# Single changes to a nanobody against a DPANN toxin-antitoxin protein

The starting design is a 126-residue nanobody. Its target is a DPANN-group protein annotated as the cytotoxic translational repressor of a toxin-antitoxin stability system. All structures and binding outcomes here come from calculation, not experiment.

Target sequence: MRIFFTKTSEKQISKLNLRFQDKILKTLEKFEIGEKVDLKKLKGKSDEYRIRVGGYRVILSIKDKDFLVTDVGKRENIYLIFL

Starting nanobody: QVQLVESGGGLVQAGGSLRLSCAVSGRTDNIEAMGWFRQAPGKEREFVAGIRLSVDSTYVADSAKGRFTISRDNAKNSVYLQMDSLKPEDTALYYCAAAESLLRGTLLSEEAYDYWGQGTQVTVSS

Folding the sequences together gives this model.
Amino acid sequence: MRIFFTKTSEKQISKLNLRFQDKILKTLEKFEIGEKVDLKKLKGKSDEYRIRVGGYRVILSIKDKDFLVTDVGKRENIYLIFL
Amino acid sequence: QVQLVESGGGLVQAGGSLRLSCAVSGRTDNIEAMGWFRQAPGKEREFVAGIRLSVDSTYVADSAKGRFTISRDNAKNSVYLQMDSLKPEDTALYYCAAAESLLRGTLLSEEAYDYWGQGTQVTVSS
């Protein structure tokens, strides 16, 4: 399994403090190797998931055996829920 | 732009140790991460260990966890892979890689790395 990033998610991550970038990326690395993360399937859309990393949410979609990170933001940011 | 030169490979008996070095030269101020990958004959290249340089955050693959350690020396622009308790299964060509940005992938993703060394052979005899 591999994890890829959209241009949107890349930009969102790049704006974060370096420690938070590291924490998010480290959680995704754990997910890549099958370690347990705070993963939840999102209602309403097939093959969309959320990984919680502290106060941040990482939105992923599955394609084939890979995951595409589509959005990253704080849980207080209501717009991530609608995407 | 950026050149990577691996060294420290060789032949070693099972249970032994080796320390691989990766010397980084050129425009190094934009390098955000370094990784070690390996490729055994007939197999795909796989992640071994990586480090995010801004925060010294390291990640070691499960197959190497507890046996291999990645570290760096800022003064020499070098990254090291200490390999202890070597097994015949560790026999491979080991590559050092460098990324200007991890935003194309994680430390584990080959696609995240912009520069690659030529590789150094590690052979572990039983």
């Amino acid at each position: 399994m591999r994890i890829f990033f959209t241009k949107t998610s890349e930009k969102q991550i790049s704006k974060l403090n370096l420690r938070f970038q590291d924490k998010i990326l480290k959680t995704l690395e754990k997910f890549e190797i099958g370690e347990k993360v705070d993963l939840k399937k999102l209602k309403g859309k097939s093959d969309e998931y959320r990984i919680r990393v502290g106060g941040y949410r990482v939105i992923l979609s599955i394609k084939d055996k890979d995951f595409l990170v589509t959005d990253v933001g704080k849980r207080e940011n209501i717009y991530l829920i609608f995407l | 732009q950026v050149q990577l030169v691996e060294s420290g490979g060789g032949l070693v008996q099972a249970g032994g140790s080796l320390r691989l070095s990766c010397a980084v030269s050129g425009r190094t101020d934009n390098i955000e991460a370094m990784g070690w990958f390996r490729q055994a004959p007939g197999k795909e290249r796989e992640f071994v260990a990586g480090i995010r340089l801004s925060v010294d955050s390291t990640y070691v693959a499960d197959s190497a966890k507890g046996r291999f350690t990645i570290s760096r020396d800022n003064a020499k622009n070098s990254v090291y892979l200490q390999m202890d308790s070597l097994k015949p299964e560790d026999t491979a060509l080991y590559y050092c890689a460098a990324a200007e940005s991890l935003l194309r992938g994680t430390l584990l993703s080959e696609e995240a790395y912009d520069y690659w060394g030529q590789g150094t052979q590690v052979t572990v005899s039983s």

Numbering is sequential along each chain, without an antibody scheme. The nanobody sits on a largely acidic helical face. In CDR2, Arg52 forms salt bridges with target Asp22 and Glu29, Val55 rests on Leu18 and Asp22, and Ser57 and Thr58 hydrogen-bond to the same helix. CDR3 gathers around target Glu29 and Glu32 and reaches the N-terminal strand, where binder Glu111 pairs with Arg2.

Each variant makes one change to the binder's current lead, initially this design.

## Ser54→Glu

Ser54 in CDR2 grazes target Leu18. With glutamate there, predicted binding is reduced. No reliable pose emerges, and the added negative charge may sit badly near target Asp22.

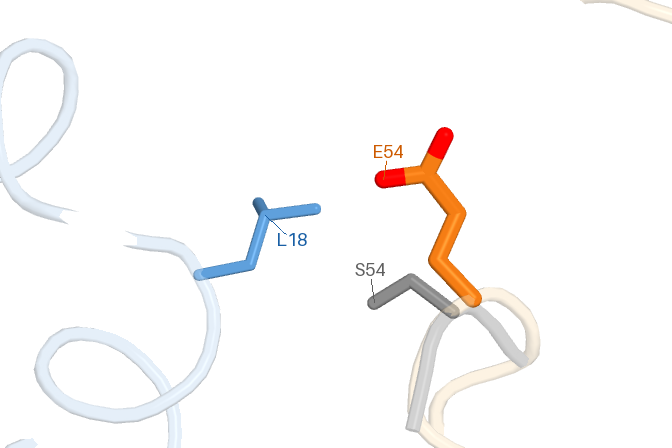
Ser54→Glu beside target Leu18, with the old side chain gray, the new one orange and target residues blue. Each close-up shows one of several predicted models, with close polar atoms joined by dashes; the text goes by what most predictions agree on, which may be fewer bonds.

## Val55→Ser

Val55 in CDR2 lies against target Leu18 and Asp22. Serine is expected to hurt. The variant's placement is uncertain, but a small polar group probably cannot replace valine's nonpolar contact.

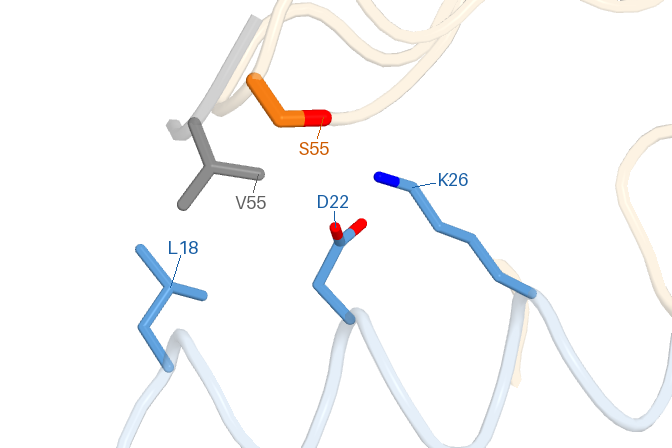
Val55→Ser with target Leu18, Asp22 and Lys26.

## Met34→Val

Met34 in CDR1 has no lasting contact with the target. Valine leaves predicted binding essentially unchanged. It makes no steady contact either, and the lead keeps methionine.

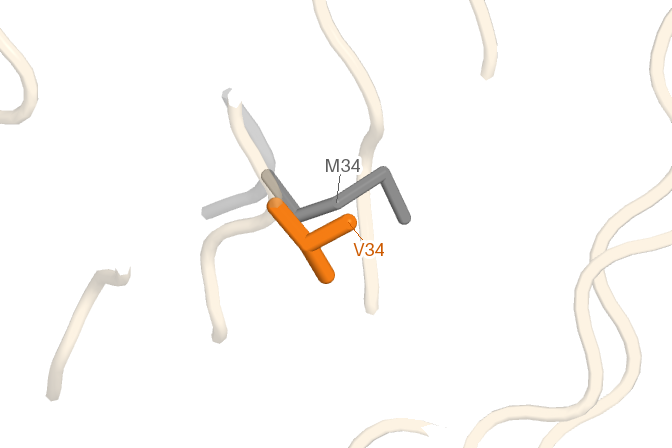
Met34→Val, with no target residue near enough to draw.

## Val55→Asp

Aspartate now replaces the valine resting on target Leu18 and Asp22. This variant comes out far behind in the prediction, with no dependable pose. Like serine it gives up nonpolar surface, and repulsion from Asp22 could explain the larger penalty.

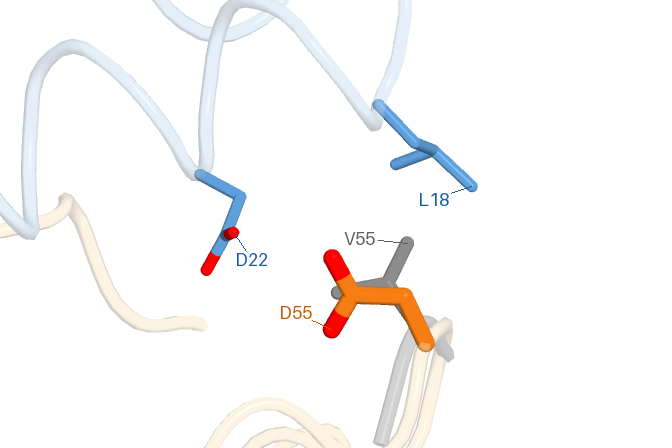
Val55→Asp laid onto the earlier design's pose, with target Leu18 and Asp22.

## Leu108→His

Leu108 in CDR3 lies along target Glu29 and Glu32. The histidine variant is expected to be a weaker binder. Its pose is unresolved; a flat, polar ring may fit the glutamates' carbon stems less well than leucine.

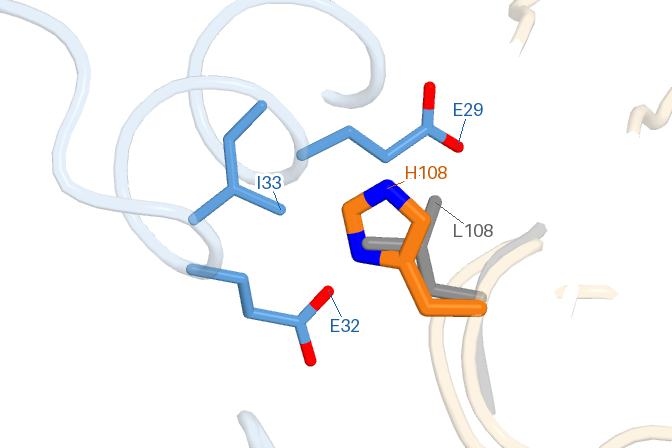
Leu108→His with target Glu29, Glu32 and Ile33.

## Leu107→Tyr

Leu107 in CDR3 leans on target Glu29 and hydrogen-bonds to it through the backbone. Tyrosine is strongly disfavored by the calculation. No trustworthy pose results, though the hydroxyl-tipped ring may be hard to accommodate here.

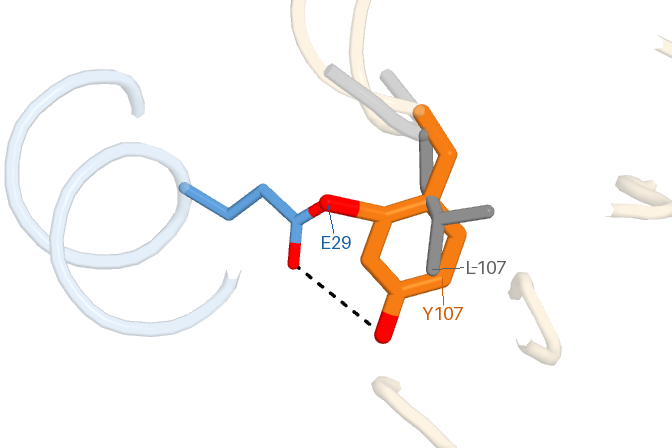
Leu107→Tyr beside target Glu29.

## Leu103→Thr

Leu103 in CDR3 touches target Glu10 and Ile13. Threonine comes out level in the prediction. It reaches the same residues, suggesting that leucine's full bulk is unnecessary, but the change is not carried forward.

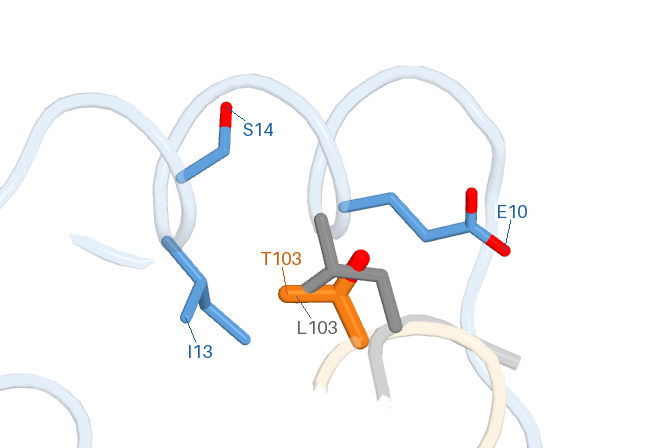
Leu103→Thr with target Glu10, Ile13 and Ser14.

## Thr106→Lys

Thr106 in CDR3 nestles against target Phe5 and Glu29 and hydrogen-bonds to Glu32. With lysine, predicted binding is sharply reduced. The complex has no convincing pose. Although the charge complements the glutamates, a long chain probably cannot fit where threonine does.

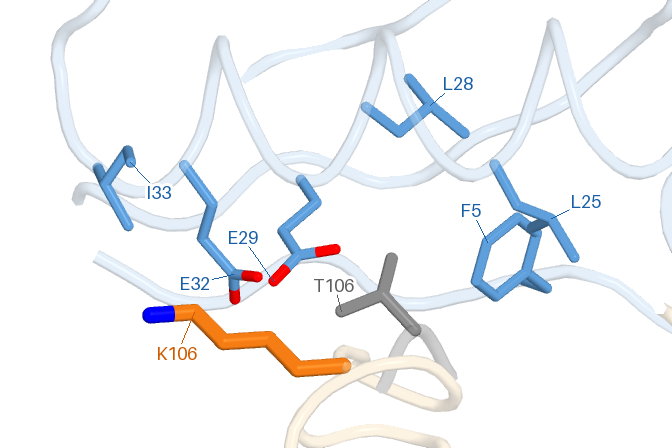
Thr106→Lys with target Phe5, Leu25, Leu28, Glu29, Glu32 and Ile33.

## Ser54→Arg

Arginine replaces the serine that skims target Leu18. Predicted binding is about the same, so the lead keeps serine. Arginine settles against Leu18, which suggests that glutamate's problem was charge rather than length.

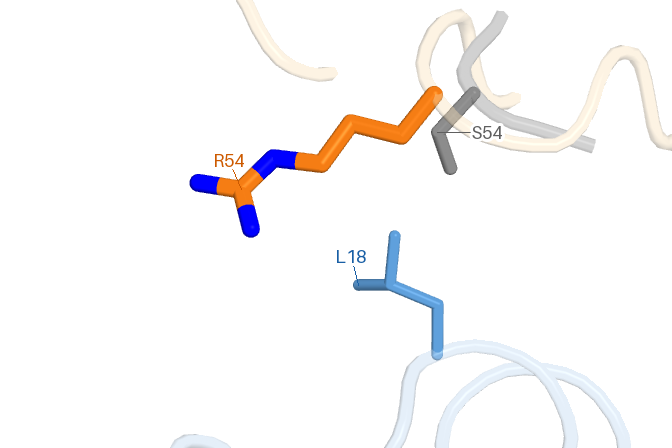
Ser54→Arg beside target Leu18.

## Arg104→Tyr

Arg104 in CDR3 has no consistent target contact in this lead. Tyrosine comes out behind in the prediction. Its pose is uncertain, and the contacts offer no explanation.

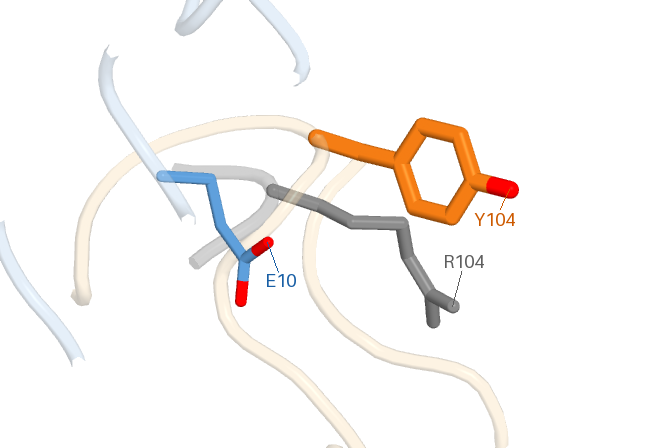
Arg104→Tyr near target Glu10.

## Ser109→Asn

Ser109 in CDR3 only brushes target Glu32. Asparagine is expected to help greatly, and this variant becomes the current lead.

Asn109 rests on target Arg2 and hydrogen-bonds to the backbone of Ile3. Binder Glu111 gains contact with Phe4, while Leu102 loses its packing on Leu25. The longer amide side chain appears to reach a strand edge that serine does not, anchoring CDR3 there.

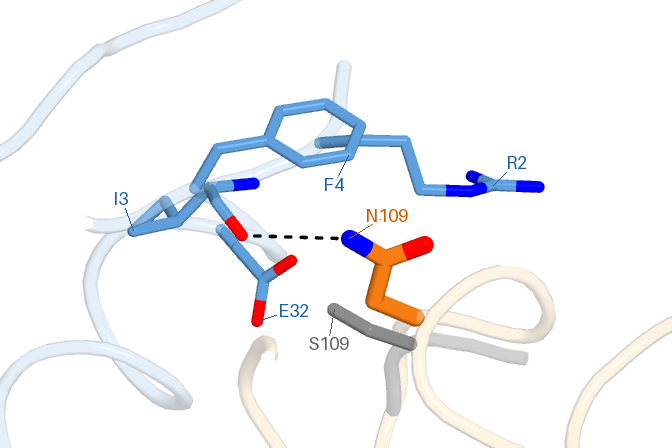
Ser109→Asn with target Arg2, Ile3, Phe4 and Glu32.

## Leu102→Pro

Leu102 in CDR3 now makes only glancing contact with target Leu25. Proline improves predicted binding and joins Asn109 in the lead.

Pro102 lightly touches target Glu10, and binder Leu103 comes away from Glu10, Ile13 and Ser14. These contacts do not explain the gain. Proline's restricted backbone may hold the loop in a useful shape.

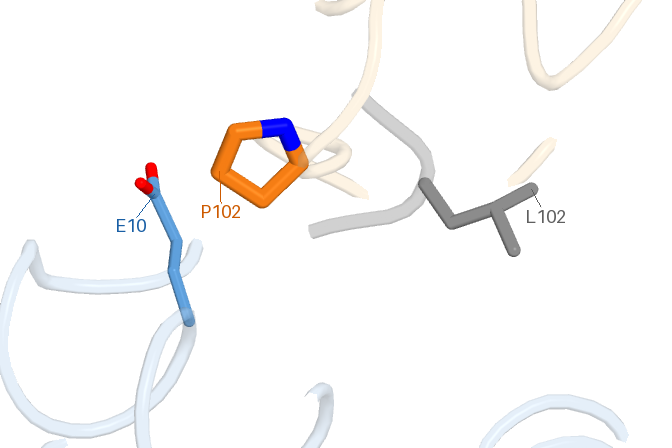
Leu102→Pro near target Glu10, with the old binder laid onto the new pose.

## Arg104→Gly

In the current lead, Arg104 forms a backbone-to-backbone hydrogen bond with target Phe5. The glycine variant is expected to be a much weaker binder, and it finds no reliable pose. Glycine could make the same bond but may leave the loop too flexible. Since tyrosine also fell behind, arginine's charge near target Glu10 may matter too.

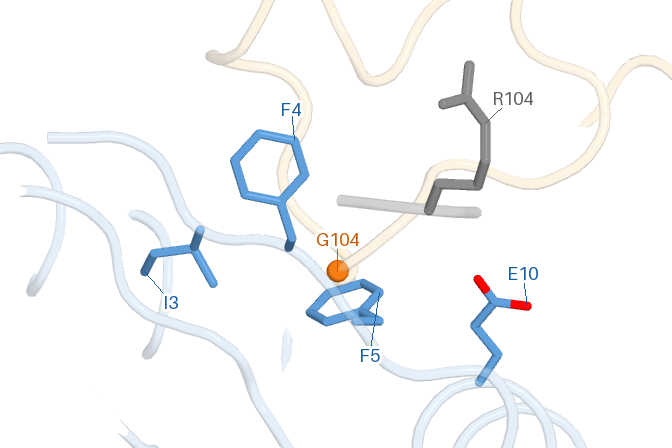
Arg104→Gly laid onto the earlier design's pose, with target Ile3, Phe4, Phe5 and Glu10.

## Leu107→Phe

Leu107 still meets target Glu29 through packing and a backbone hydrogen bond. With phenylalanine, predicted binding is little changed, and leucine stays.

Phe107 preserves both interactions, while binder Arg104 gains contact with Glu10 and Asn109 loses its packing on Arg2. A ring seems to fit, which points to the hydroxyl as tyrosine's problem, although that variant was built on an earlier lead.

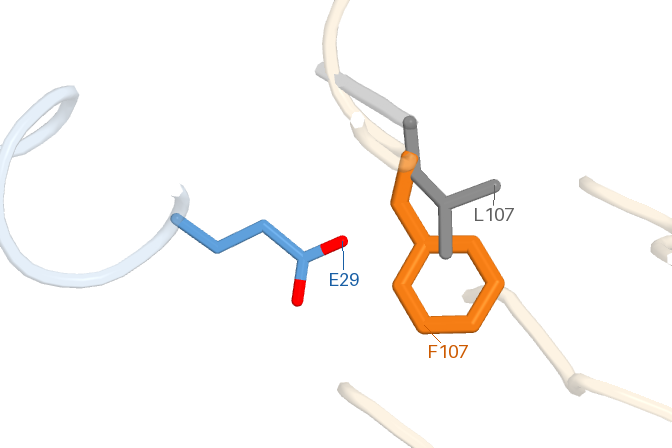
Leu107→Phe beside target Glu29.

## Thr58→Tyr

Thr58 in CDR2 now scarcely reaches target Lys26. The calculation has no clear preference for tyrosine or threonine. The ring makes equally faint contact, apparently adding little to the interface, and is not adopted.

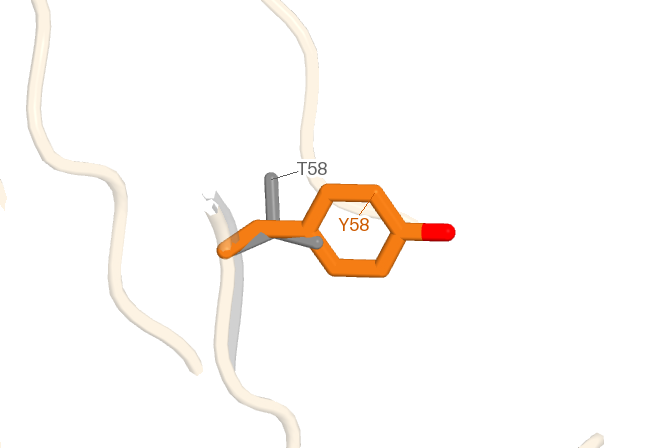
Thr58→Tyr, with no target residue within drawing range.

## Leu53→Trp

Leu53 in CDR2 makes no steady contact with the target. Tryptophan is favored by the calculation and enters the lead. It has no steady target contact either, so the benefit is unexplained, though it might support the binder's own loops.

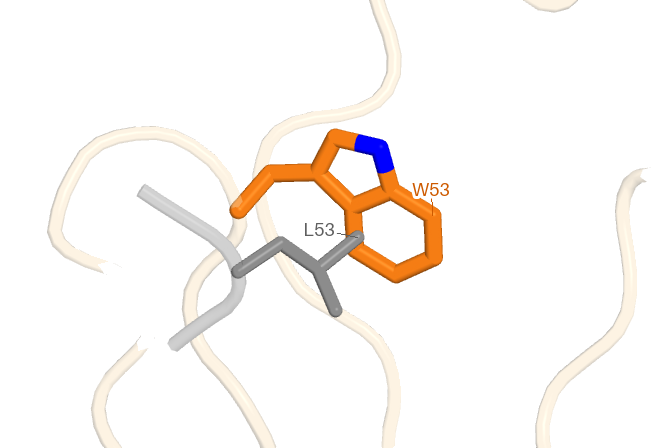
Leu53→Trp, with no target residue close enough to show.

## Arg52→His

Arg52 in CDR2 lies on target Leu25 and forms a salt bridge with Glu29. Histidine is expected to hurt badly, and no dependable pose remains. Shorter and mostly uncharged, it probably cannot supply either the reach or the ion pair.

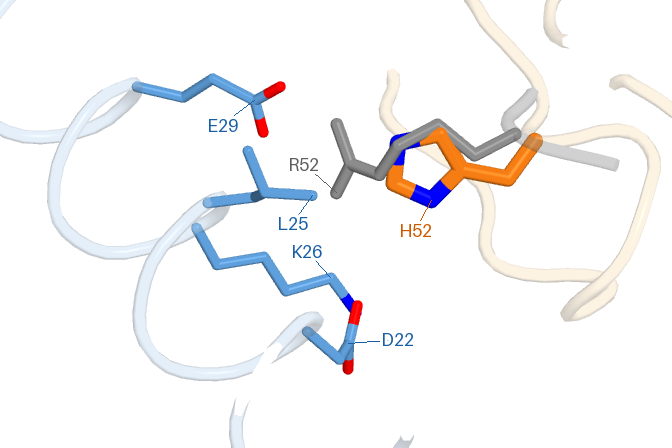
Arg52→His laid onto the earlier design's pose, with target Asp22, Leu25, Lys26 and Glu29.

## Ser54→Asp

Ser54 remains in light contact with target Leu18. Aspartate comes out far behind in the prediction, without a credible pose. Both acids are disfavored here while arginine is tolerated, consistent with an aversion to negative charge near this acidic face.

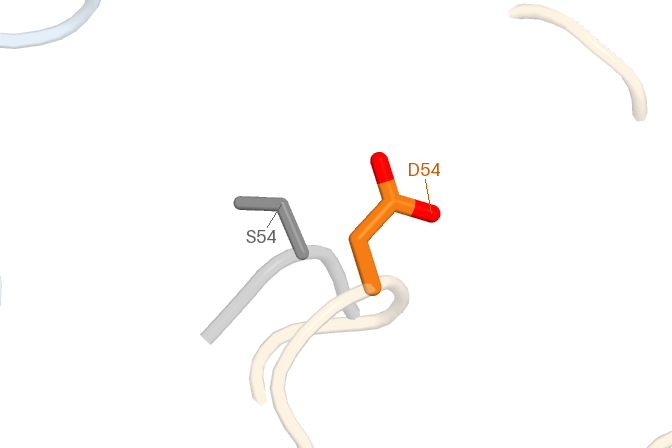
Ser54→Asp laid onto the earlier design's pose, with no target residue near enough to draw.

## Ser101→Asn

Ser101 in CDR3 just reaches target Glu10. With asparagine, predicted binding is greatly reduced, and the lead keeps serine.

Asn101 hydrogen-bonds to Glu10, binder Val55 gains contact with Asp22, and Thr106 with Leu28. However, Pro102 leaves Glu10, and Thr106 loses both its packing on Phe5 and its backbone bond to Ile3. The new hydrogen bond seems to come at the cost of CDR3's hold on the strand.

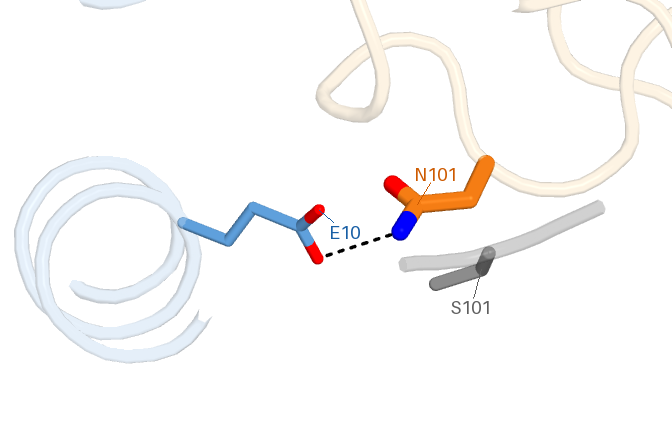
Ser101→Asn beside target Glu10.

## The resulting design

The best design carries Ser109→Asn, Leu102→Pro and Leu53→Trp. It is expected to be a much stronger binder than the start, and its interface is modelled with confidence.

Final nanobody: QVQLVESGGGLVQAGGSLRLSCAVSGRTDNIEAMGWFRQAPGKEREFVAGIRWSVDSTYVADSAKGRFTISRDNAKNSVYLQMDSLKPEDTALYYCAAAESPLRGTLLNEEAYDYWGQGTQVTVSS

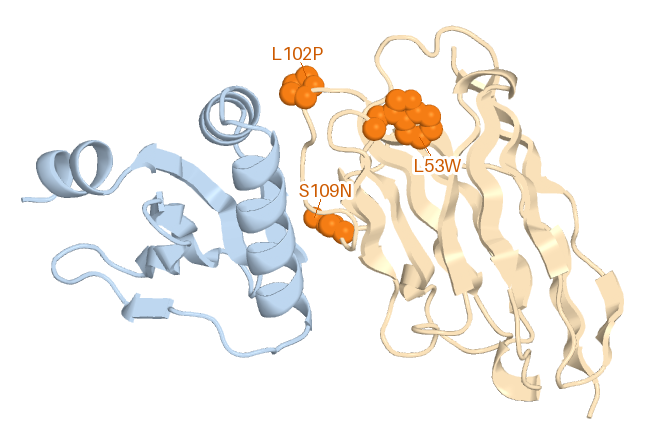
The whole final complex, with the target pale blue, the binder pale orange and side chains that differ from the start as orange spheres.

## What the target wants

The predictions favor a binder that holds both the N-terminal strand and the acidic helical face. Along the strand, binder Arg104 and Thr106 pair backbone to backbone with target Phe5 and Ile3. An amide at binder position 109 reaches the Ile3 backbone, and Glu111 supplies a negative charge for target Arg2.

On the helix, the calculation prefers long, positive Arg52 across target Leu25 and Glu29, and compact, polar Thr106 beside Glu32. It also prefers nonpolar side chains at binder positions 55, 107 and 108, with either leucine or phenylalanine at 107. Pro102 and Trp53 are predicted to help, perhaps through loop shape, while binder positions 34, 58 and 103 tolerate the changes tried.

The predictions argue against acids at binder positions 54 and 55, serine at 55, histidine at 52 or 108, tyrosine or glycine at 104, lysine at 106 and tyrosine at 107. They also disfavor asparagine at 101, where a new hydrogen bond comes with lost contacts along the strand.